# Mutating a helical minibinder against a lipocalin-like protein

The surface this binder covers is a patch of strands and adjoining loops on a lipocalin-like domain-containing protein from Sphingomonadaceae. It mixes positively charged arginines with aromatic rings and small polar side chains.

Target sequence: MALNIGATLAPLALLASCEAMAAASGSPANPLVGSWHIVWMDNQDASGKTIRRTDRQGQLIYTPDGHMSVQVMYPQGEAQEPEGPVQYASDGYEASYGRYDIDRTHRTVTHHVQAAMMHALVGRDLPRFYSFADGRLTLRSTDPKEHWSVTWERDRD

Starting binder sequence, 68 residues: SKEEYKKEYKEAKKEYDELEDIIEKQGKWLEENPDSPKAEKKEKEIDATIDILFELNFMMYKLKKLIS

Computed backbone of the complex, before any changes:
């Protein structure tokens, strides 16, 4: 009597599902996943002095399946200061969405822009340094011609 | 002077390259040791280094403009 009933092997789909669930929870593998609001935005004036703005409103969203969305609203009557070669905002509003990739070794997140308020950004890859300090996420330009950063805090509603 | 700016650029570039090599090694160690009790400290060290790389990157750009 040869009874070799092979147990059902764990399907590859179950392993992929576990990885997706870990990413959805903001795991150490992808610490960016979640919804974030602006705490402040830093820029440098012509003299090299850091100018901190705490009056921007914004939301940044990273999904576990590789989508990103960001919006920033400037106060009434204010515009993006022309502090570098790239104009991100139009009429006091900055918006884009697309996909993203993360490089944890070099602490970069790259936004692959599918749509944006500024049409010149569509189809661009926009790498950002990211870093964490005191429970906050800071994104910075990797373009050496720019010296801006935005500090975000995770939504906890 | 332009000669002093060139010297400053070279020093900044050297520091940048050294720091980038360091975070590359630290990041590799973290991938190999994700549950180490030392992992949190290394993550914070990398995060602090990123802040420095950001400033060096911008400083090198400004120096390059002054040299040219």

Every structure and every effect on binding described here comes from computation, not experiment. Each variant mutates the running best, initially the starting binder, and is compared with it. Mutated positions and helices always belong to the binder.

## Glu24 to Arg and Phe58 to Met

What follows from reversing a charge in helix 1 and removing a ring from helix 2?

Prediction: Computed binding goes down sharply. Glu24 lies against target Thr105 and hydrogen-bonds to His106, while Phe58 rests on target Gln44 and His147. The variant has no reliable pose, so its contacts are unknown, and either mutation could be responsible.

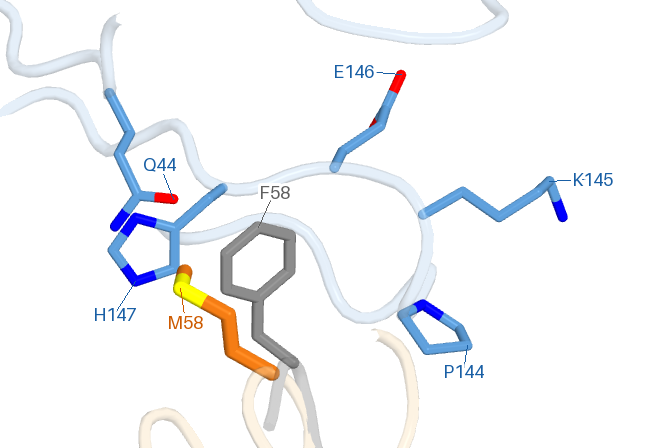
Phe58 to Met, overlaid on the earlier pose, with the old side chain gray, the new one orange and target residues, including Gln44 and His147, blue. The close-ups each come from a single predicted structure, whose polar contacts are dashed; a bond that most other predictions lack is treated as absent in the text.

## Ile46 to Arg and Glu55 to Ile

How does helix 2 fare with one position newly charged and another newly hydrophobic?

Prediction: This is a far poorer predicted binder, with no dependable placement. Ile46 packs against target Arg107, where another arginine might be repelled. Isoleucine also cannot reproduce Glu55's hydrogen bond to target His147.

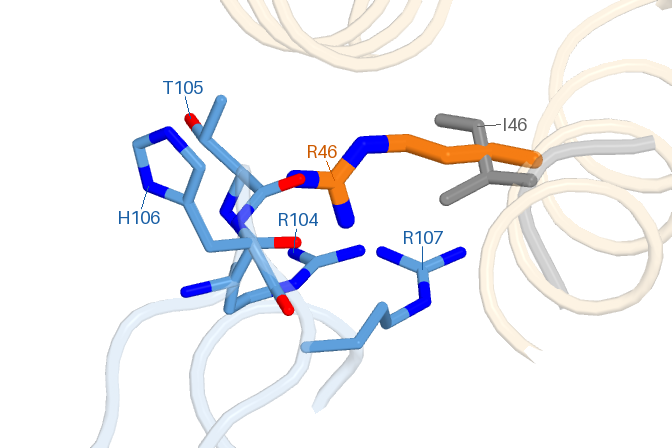
Ile46 to Arg, overlaid on the earlier pose, near target His106 and Arg107.

## Phe54 to Tyr

What does one added hydroxyl do in helix 2?

Prediction: It is predicted to impair binding greatly. Phe54 packs against target Phe129, Arg140 and His147. Tyrosine keeps the latter two and hydrogen-bonds to the backbone of target Trp148, but leaves Phe129. Satisfying the hydroxyl may draw the ring away from a valuable hydrophobic contact.

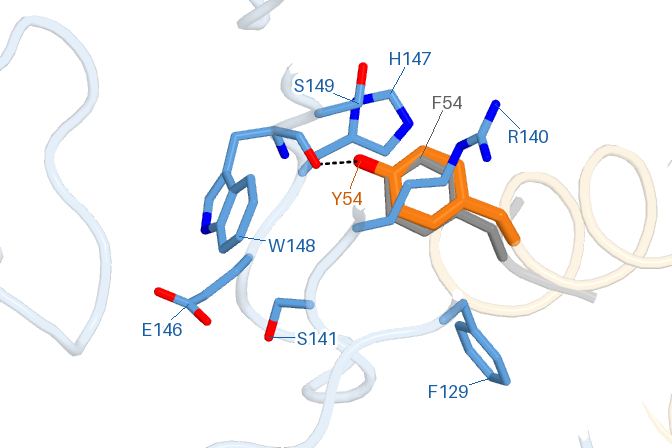
Phe54 to Tyr among target Phe129, Arg140, His147 and Trp148.

## Ile50 to Val

Does one carbon fewer matter at this helix 2 position?

Prediction: Predicted affinity is essentially unchanged, and the running best keeps isoleucine. Valine still meets target Arg107 and Phe129 but no longer reaches Ser131, suggesting that this last contact adds little.

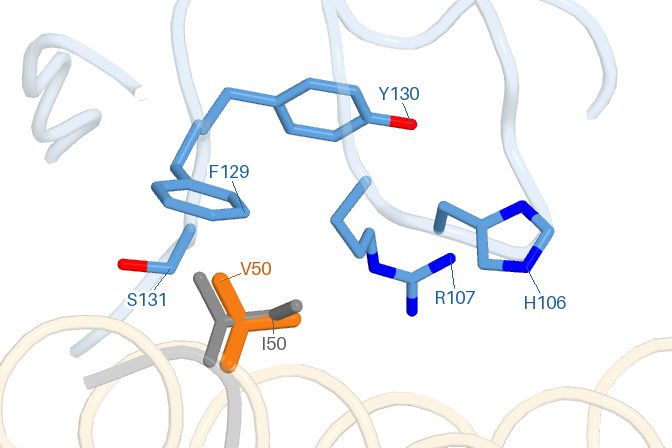
Ile50 to Val beside target Arg107, Phe129 and Ser131.

## Glu55 to Asn and Lys62 to Pro

What happens when two charges in helix 2 give way to an amide and a proline?

Prediction: Computed binding goes down. Asn55 loses the hydrogen bond to target His147, while Pro62 touches target Gly48, where lysine had no steady partner. The pose shifts, perhaps because proline disturbs the helix. Binder Ile23, Glu24 and Leu53 gain contacts, but Ile50 leaves target Phe129, Phe54 leaves target His147, and Asn57 loses its bond to the target Thr142 backbone.

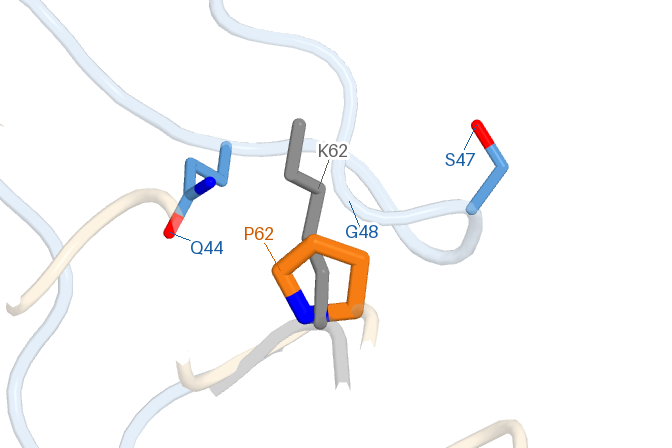
Lys62 to Pro near target Ser47 and Gly48, with the old binder overlaid on the new pose.

## Glu24 to Arg

What does this helix 1 charge reversal do alone?

Prediction: It is expected to reduce affinity. Arginine only grazes target Thr105 and His106, giving up glutamate's packing and hydrogen bond. A positive charge may also be unwelcome on this arginine-bearing loop. The predicted loss is smaller than when paired with Phe58 to Met, suggesting that methionine added to it.

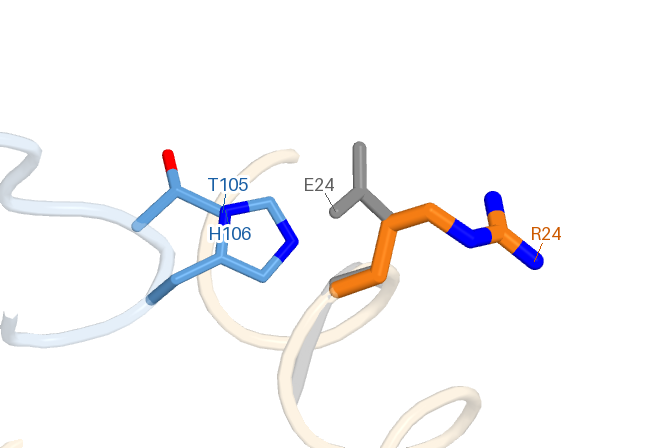
Glu24 to Arg beside target Thr105 and His106.

## Phe54 to Trp and Met60 to Leu

How do a larger ring and a branched side chain fare in helix 2?

Prediction: Predicted affinity is higher, and this variant becomes the running best. Trp54 retains target Phe129, Arg140 and His147, extends to Trp148 and Ser149, and hydrogen-bonds to the Ser141 backbone, though binder Asn57 slips off target Pro144. Position 60 has no steady target contact before or after. The contacts point toward tryptophan, but this pair does not isolate it.

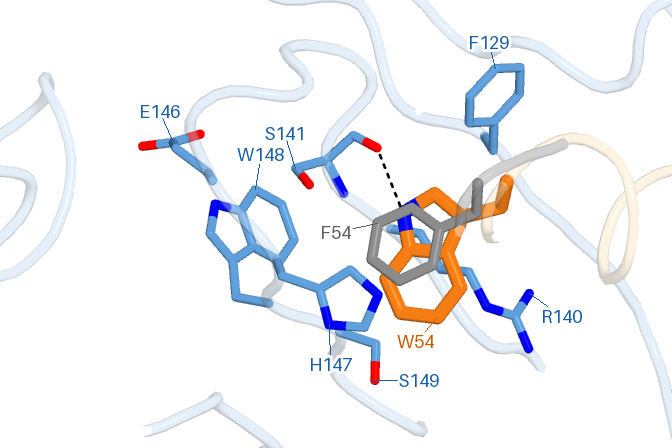
Phe54 to Trp among target Phe129, Arg140, Ser141, His147, Trp148 and Ser149.

## Gly27 to His and Glu43 to Asp

What comes of adding a ring to helix 1 while shortening an acid in helix 2?

Prediction: Computed binding falls steeply. Gly27 scarcely touches target Thr105, whereas histidine packs against both Arg104 and Thr105. Asp43 keeps Glu43's salt bridge to target Arg107 but loses the bridge to Arg104 and the hydrogen bond to Arg107's backbone. Histidine may crowd the loop, aspartate may be too short, or both.

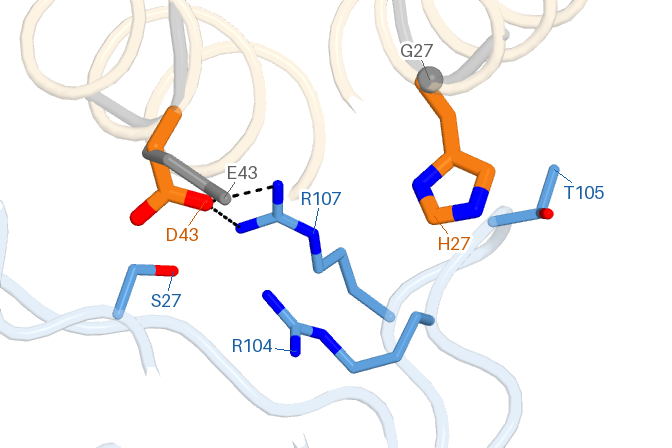
Gly27 to His and Glu43 to Asp near target Arg104, Thr105 and Arg107, with the old binder overlaid on the new pose.

## Glu40 to Gln and Asp51 to Ile

What is the effect of neutralizing two acids in helix 2?

Prediction: The pair is expected to reduce affinity severely, and no credible pose emerges. Glu40 has no steady target partner, but Asp51 hydrogen-bonds to target Ser131 and forms a salt bridge with Arg140. Isoleucine can do neither, making it the likelier cause.

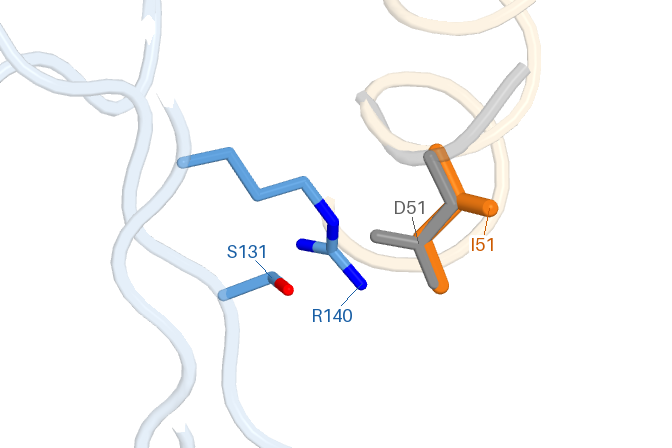
Asp51 to Ile, overlaid on the earlier pose, beside target Ser131 and Arg140.

## Ile23 to Ser and Ile46 to Met

What if each helix gives up an isoleucine?

Prediction: Predicted affinity is much lower. In helix 1, Ile23 rests on target His106, whereas serine merely brushes Thr105. In helix 2, Met46 still packs against target Arg107. Lost hydrophobic cover is a plausible cause, though methionine's flexibility could also contribute.

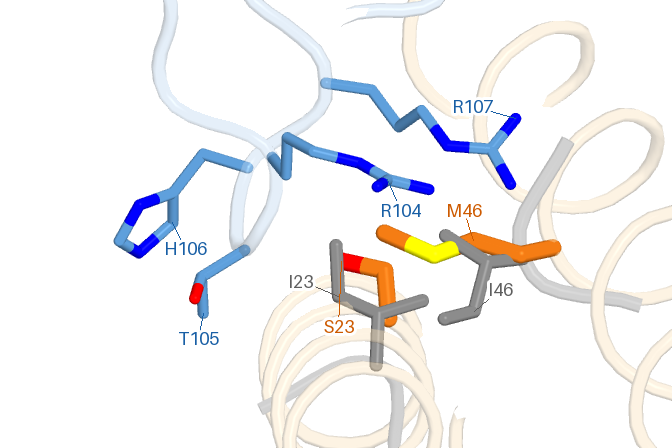
Ile23 to Ser and Ile46 to Met near target Thr105, His106 and Arg107.

## Ile50 to Val and Trp54 to Phe

How does shrinking two side chains a turn apart in helix 2 play out?

Prediction: The variant is a poorer predicted binder. Val50, like isoleucine, meets target Arg107 and Phe129. Phe54 gives up target Trp148, Ser149 and the Ser141 backbone bond, although binder Asn57 regains target Pro144. Since valine alone made little difference earlier, losing tryptophan probably explains the decline.

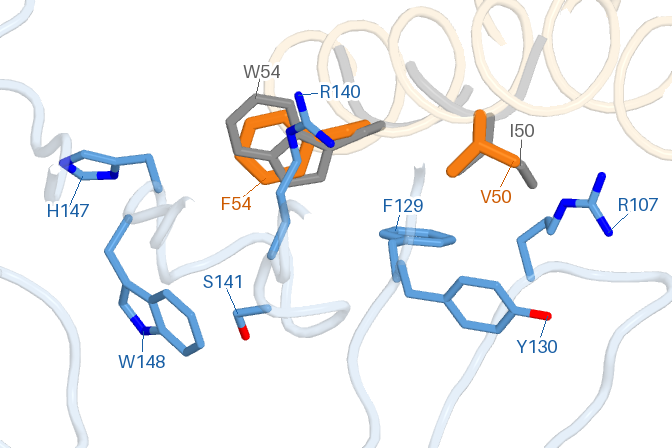
Ile50 to Val and Trp54 to Phe near target Arg107, Phe129, Arg140 and Trp148.

## Glu43 to Lys and Glu55 to Asp

What results from reversing one helix 2 acid and shortening another?

Prediction: These mutations are predicted to impair binding heavily, leaving the pose uncertain. Lysine puts a positive charge where Glu43 pairs with target Arg104 and Arg107, so repulsion is plausible. Asp55 may also fall short of glutamate's partner, target His147.

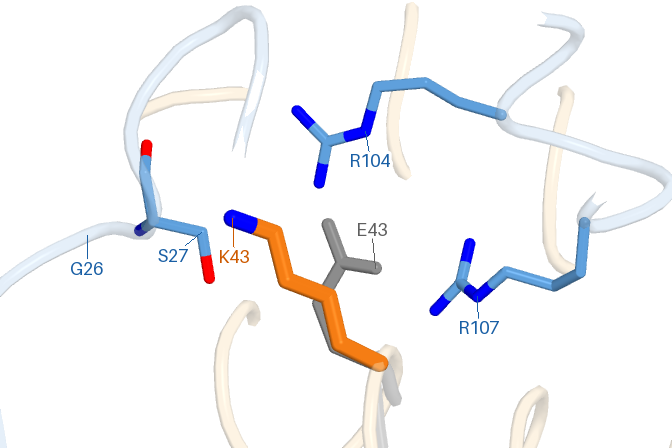
Glu43 to Lys, overlaid on the earlier pose, near target Arg104 and Arg107.

## Asp51 to Glu and Asn57 to Met

What do a longer acid and a hydrophobic replacement for an amide bring to helix 2?

Prediction: Computed binding goes up, making this the running best. Glu51 keeps the salt bridge to target Arg140 and packs against it, but drops the bond to Ser131. Met57 trades a hydrogen bond to the target Thr142 backbone for packing on Thr142 and Pro144. Better nonpolar cover may help, though neither mutation is tested alone.

Elsewhere, binder Glu31 bonds to target Thr105, and Phe58 gains target Pro144 while leaving Gln44. Binder Glu24 and Glu43 lose their hydrogen bonds to target His106 and the Arg107 backbone, respectively.

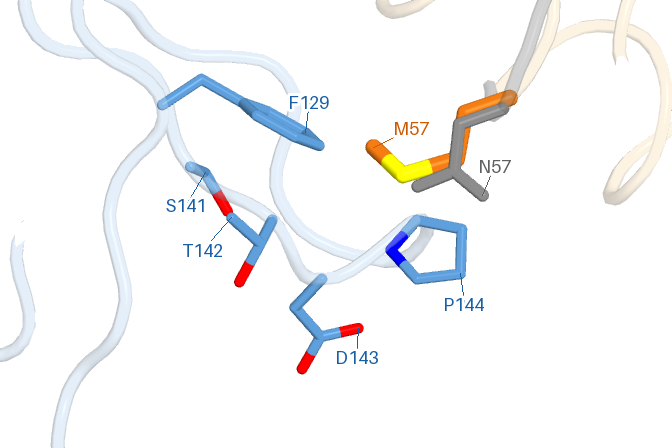
Asn57 to Met beside target Thr142 and Pro144.

## Glu31 to Ile and Glu43 to Ile

How does the binder respond when a glutamate in each helix turns hydrophobic?

Prediction: Predicted affinity is far lower, with no trustworthy pose. Isoleucine can supply neither Glu31's hydrogen bond to target Thr105 nor Glu43's salt bridges to target Arg104 and Arg107. Leaving those arginines without this partner could be costly, but the two effects cannot be separated.

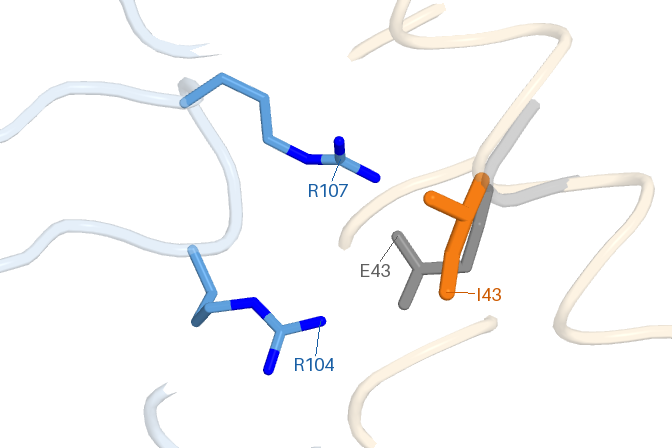
Glu43 to Ile, overlaid on the earlier pose, near target Arg104 and Arg107.

## Gly27 to Ser

What does a small polar side chain do at this helix 1 glycine?

Prediction: It is predicted to improve binding and joins the running best. Where glycine hardly reaches the target, serine packs against Thr105 and hydrogen-bonds to the Arg104 and Thr105 backbones and to Arg107. Its hydroxyl seems to fit a space that may be too tight for histidine.

Binder Lys28 now meets target Thr105, and Leu53 meets target Phe129. The predicted gain comes despite binder Glu31 losing its bond to Thr105 and Asp47 its salt bridge to target Arg107.

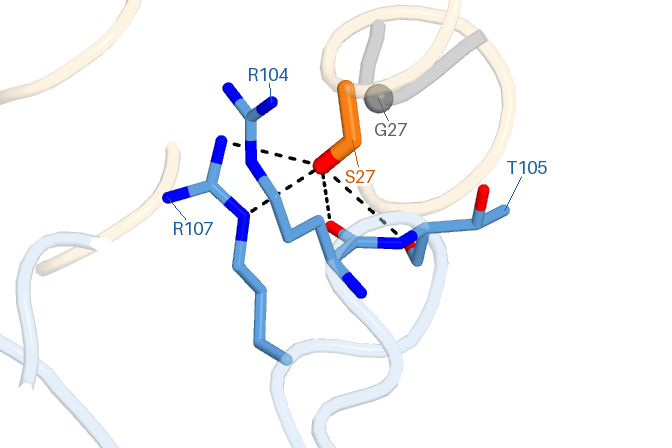
Gly27 to Ser beside target Arg104, Thr105 and Arg107.

## Phe58 to Leu

What changes when this helix 2 position stays hydrophobic but loses its ring?

Prediction: Computed binding drops sharply, and the binder has no reliable placement. Phe58 lies across target Pro144, Glu146 and His147. A broad, flat ring probably covers this loop better than an aliphatic chain, which also fits the earlier variant containing Met58.

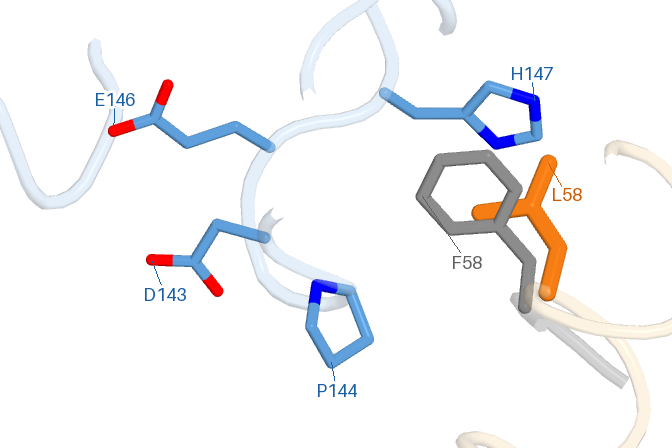
Phe58 to Leu, overlaid on the earlier pose, near target Pro144, Glu146 and His147.

## Glu43 to Ala and Leu53 to Phe

What follows from trimming one helix 2 side chain and enlarging another?

Prediction: This is a much poorer predicted binder, without a convincing pose. Alanine removes Glu43's salt bridge to target Arg107. Phenylalanine might crowd target Phe129, against which Leu53 rests. Either could account for the result.

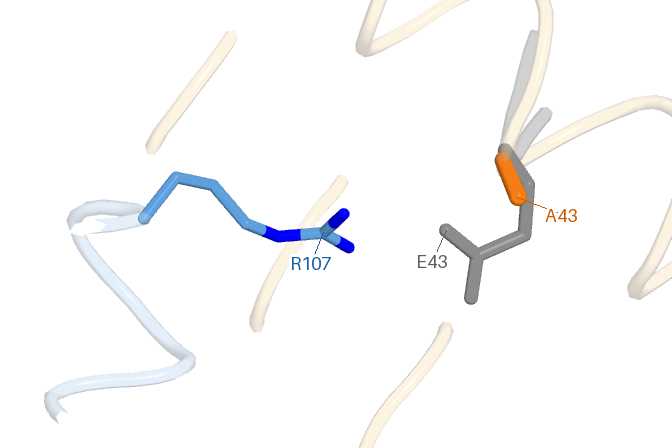
Glu43 to Ala, overlaid on the earlier pose, beside target Arg107.

## Trp54 to Asp and Tyr61 to Gly

What happens when two helix 2 aromatics become small residues?

Prediction: The pair is expected to reduce affinity greatly, and the pose is unresolved. Aspartate cannot match tryptophan's spread from target Phe129 to Trp148. Glycine removes Tyr61's packing against target Pro144 and Lys145 and may loosen the helix.

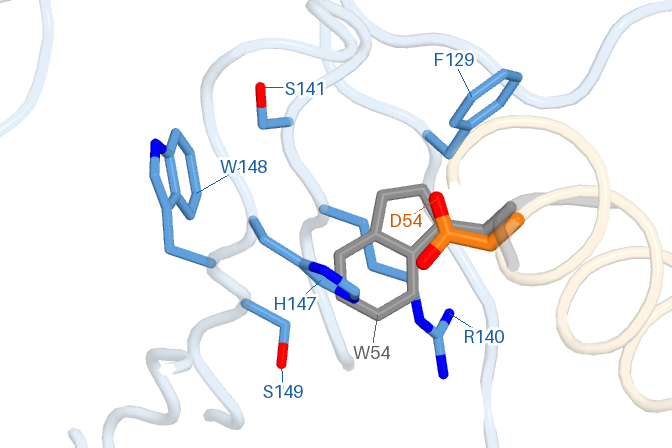
Trp54 to Asp, overlaid on the earlier pose, among target Phe129, Arg140, His147 and Trp148.

## The resulting design

The overall best carries Gly27 to Ser, Asp51 to Glu, Phe54 to Trp, Asn57 to Met and Met60 to Leu. Its predicted affinity is far higher than the starting binder's, and its interface is modelled with confidence.

Final binder sequence: SKEEYKKEYKEAKKEYDELEDIIEKQSKWLEENPDSPKAEKKEKEIDATIEILWELMFMLYKLKKLIS

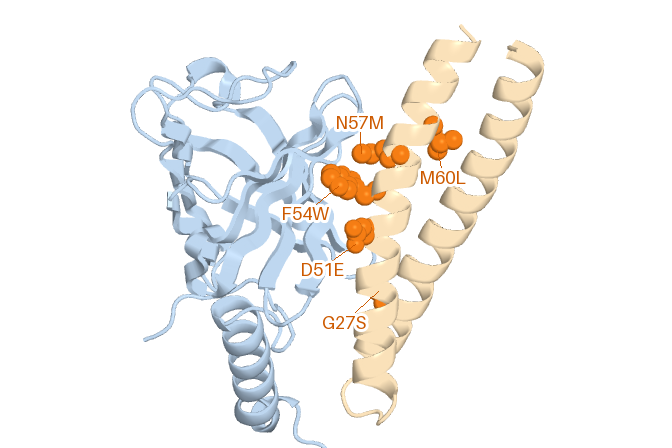
The final complex, with the target pale blue, the binder pale orange and side chains that differ from the start as orange spheres.

## What this target wants from a binder

The predictions favor a hydrophobic stripe along helix 2. At its center, Trp54 covers the target's Phe129, Arg140 and His147 to Ser149 while bonding to the Ser141 backbone. Binder Ile46, Ile50 and Leu53 cover target Arg107 and Phe129, with valine tolerated at 50. Binder Met57, Phe58 and Tyr61 lie over the loop around target Pro144, where position 58 appears to need its ring.

Around that stripe, they favor acids: binder Glu43 by target Arg107, Glu51 by target Arg140 and Glu55 by target His147. This evidence is less direct, since these positions change only in paired mutations. In helix 1, a small hydrogen-bonding serine at 27 suits the loop around target Thr105.

The predictions disfavor arginine at 24, tyrosine at 54 and leucine at 58, each tested alone. Paired mutations also caution against positive charges facing target Arg107, replacing Glu43, removing the acid at 51, bulk at 27, trimming Ile23 and putting proline in helix 2.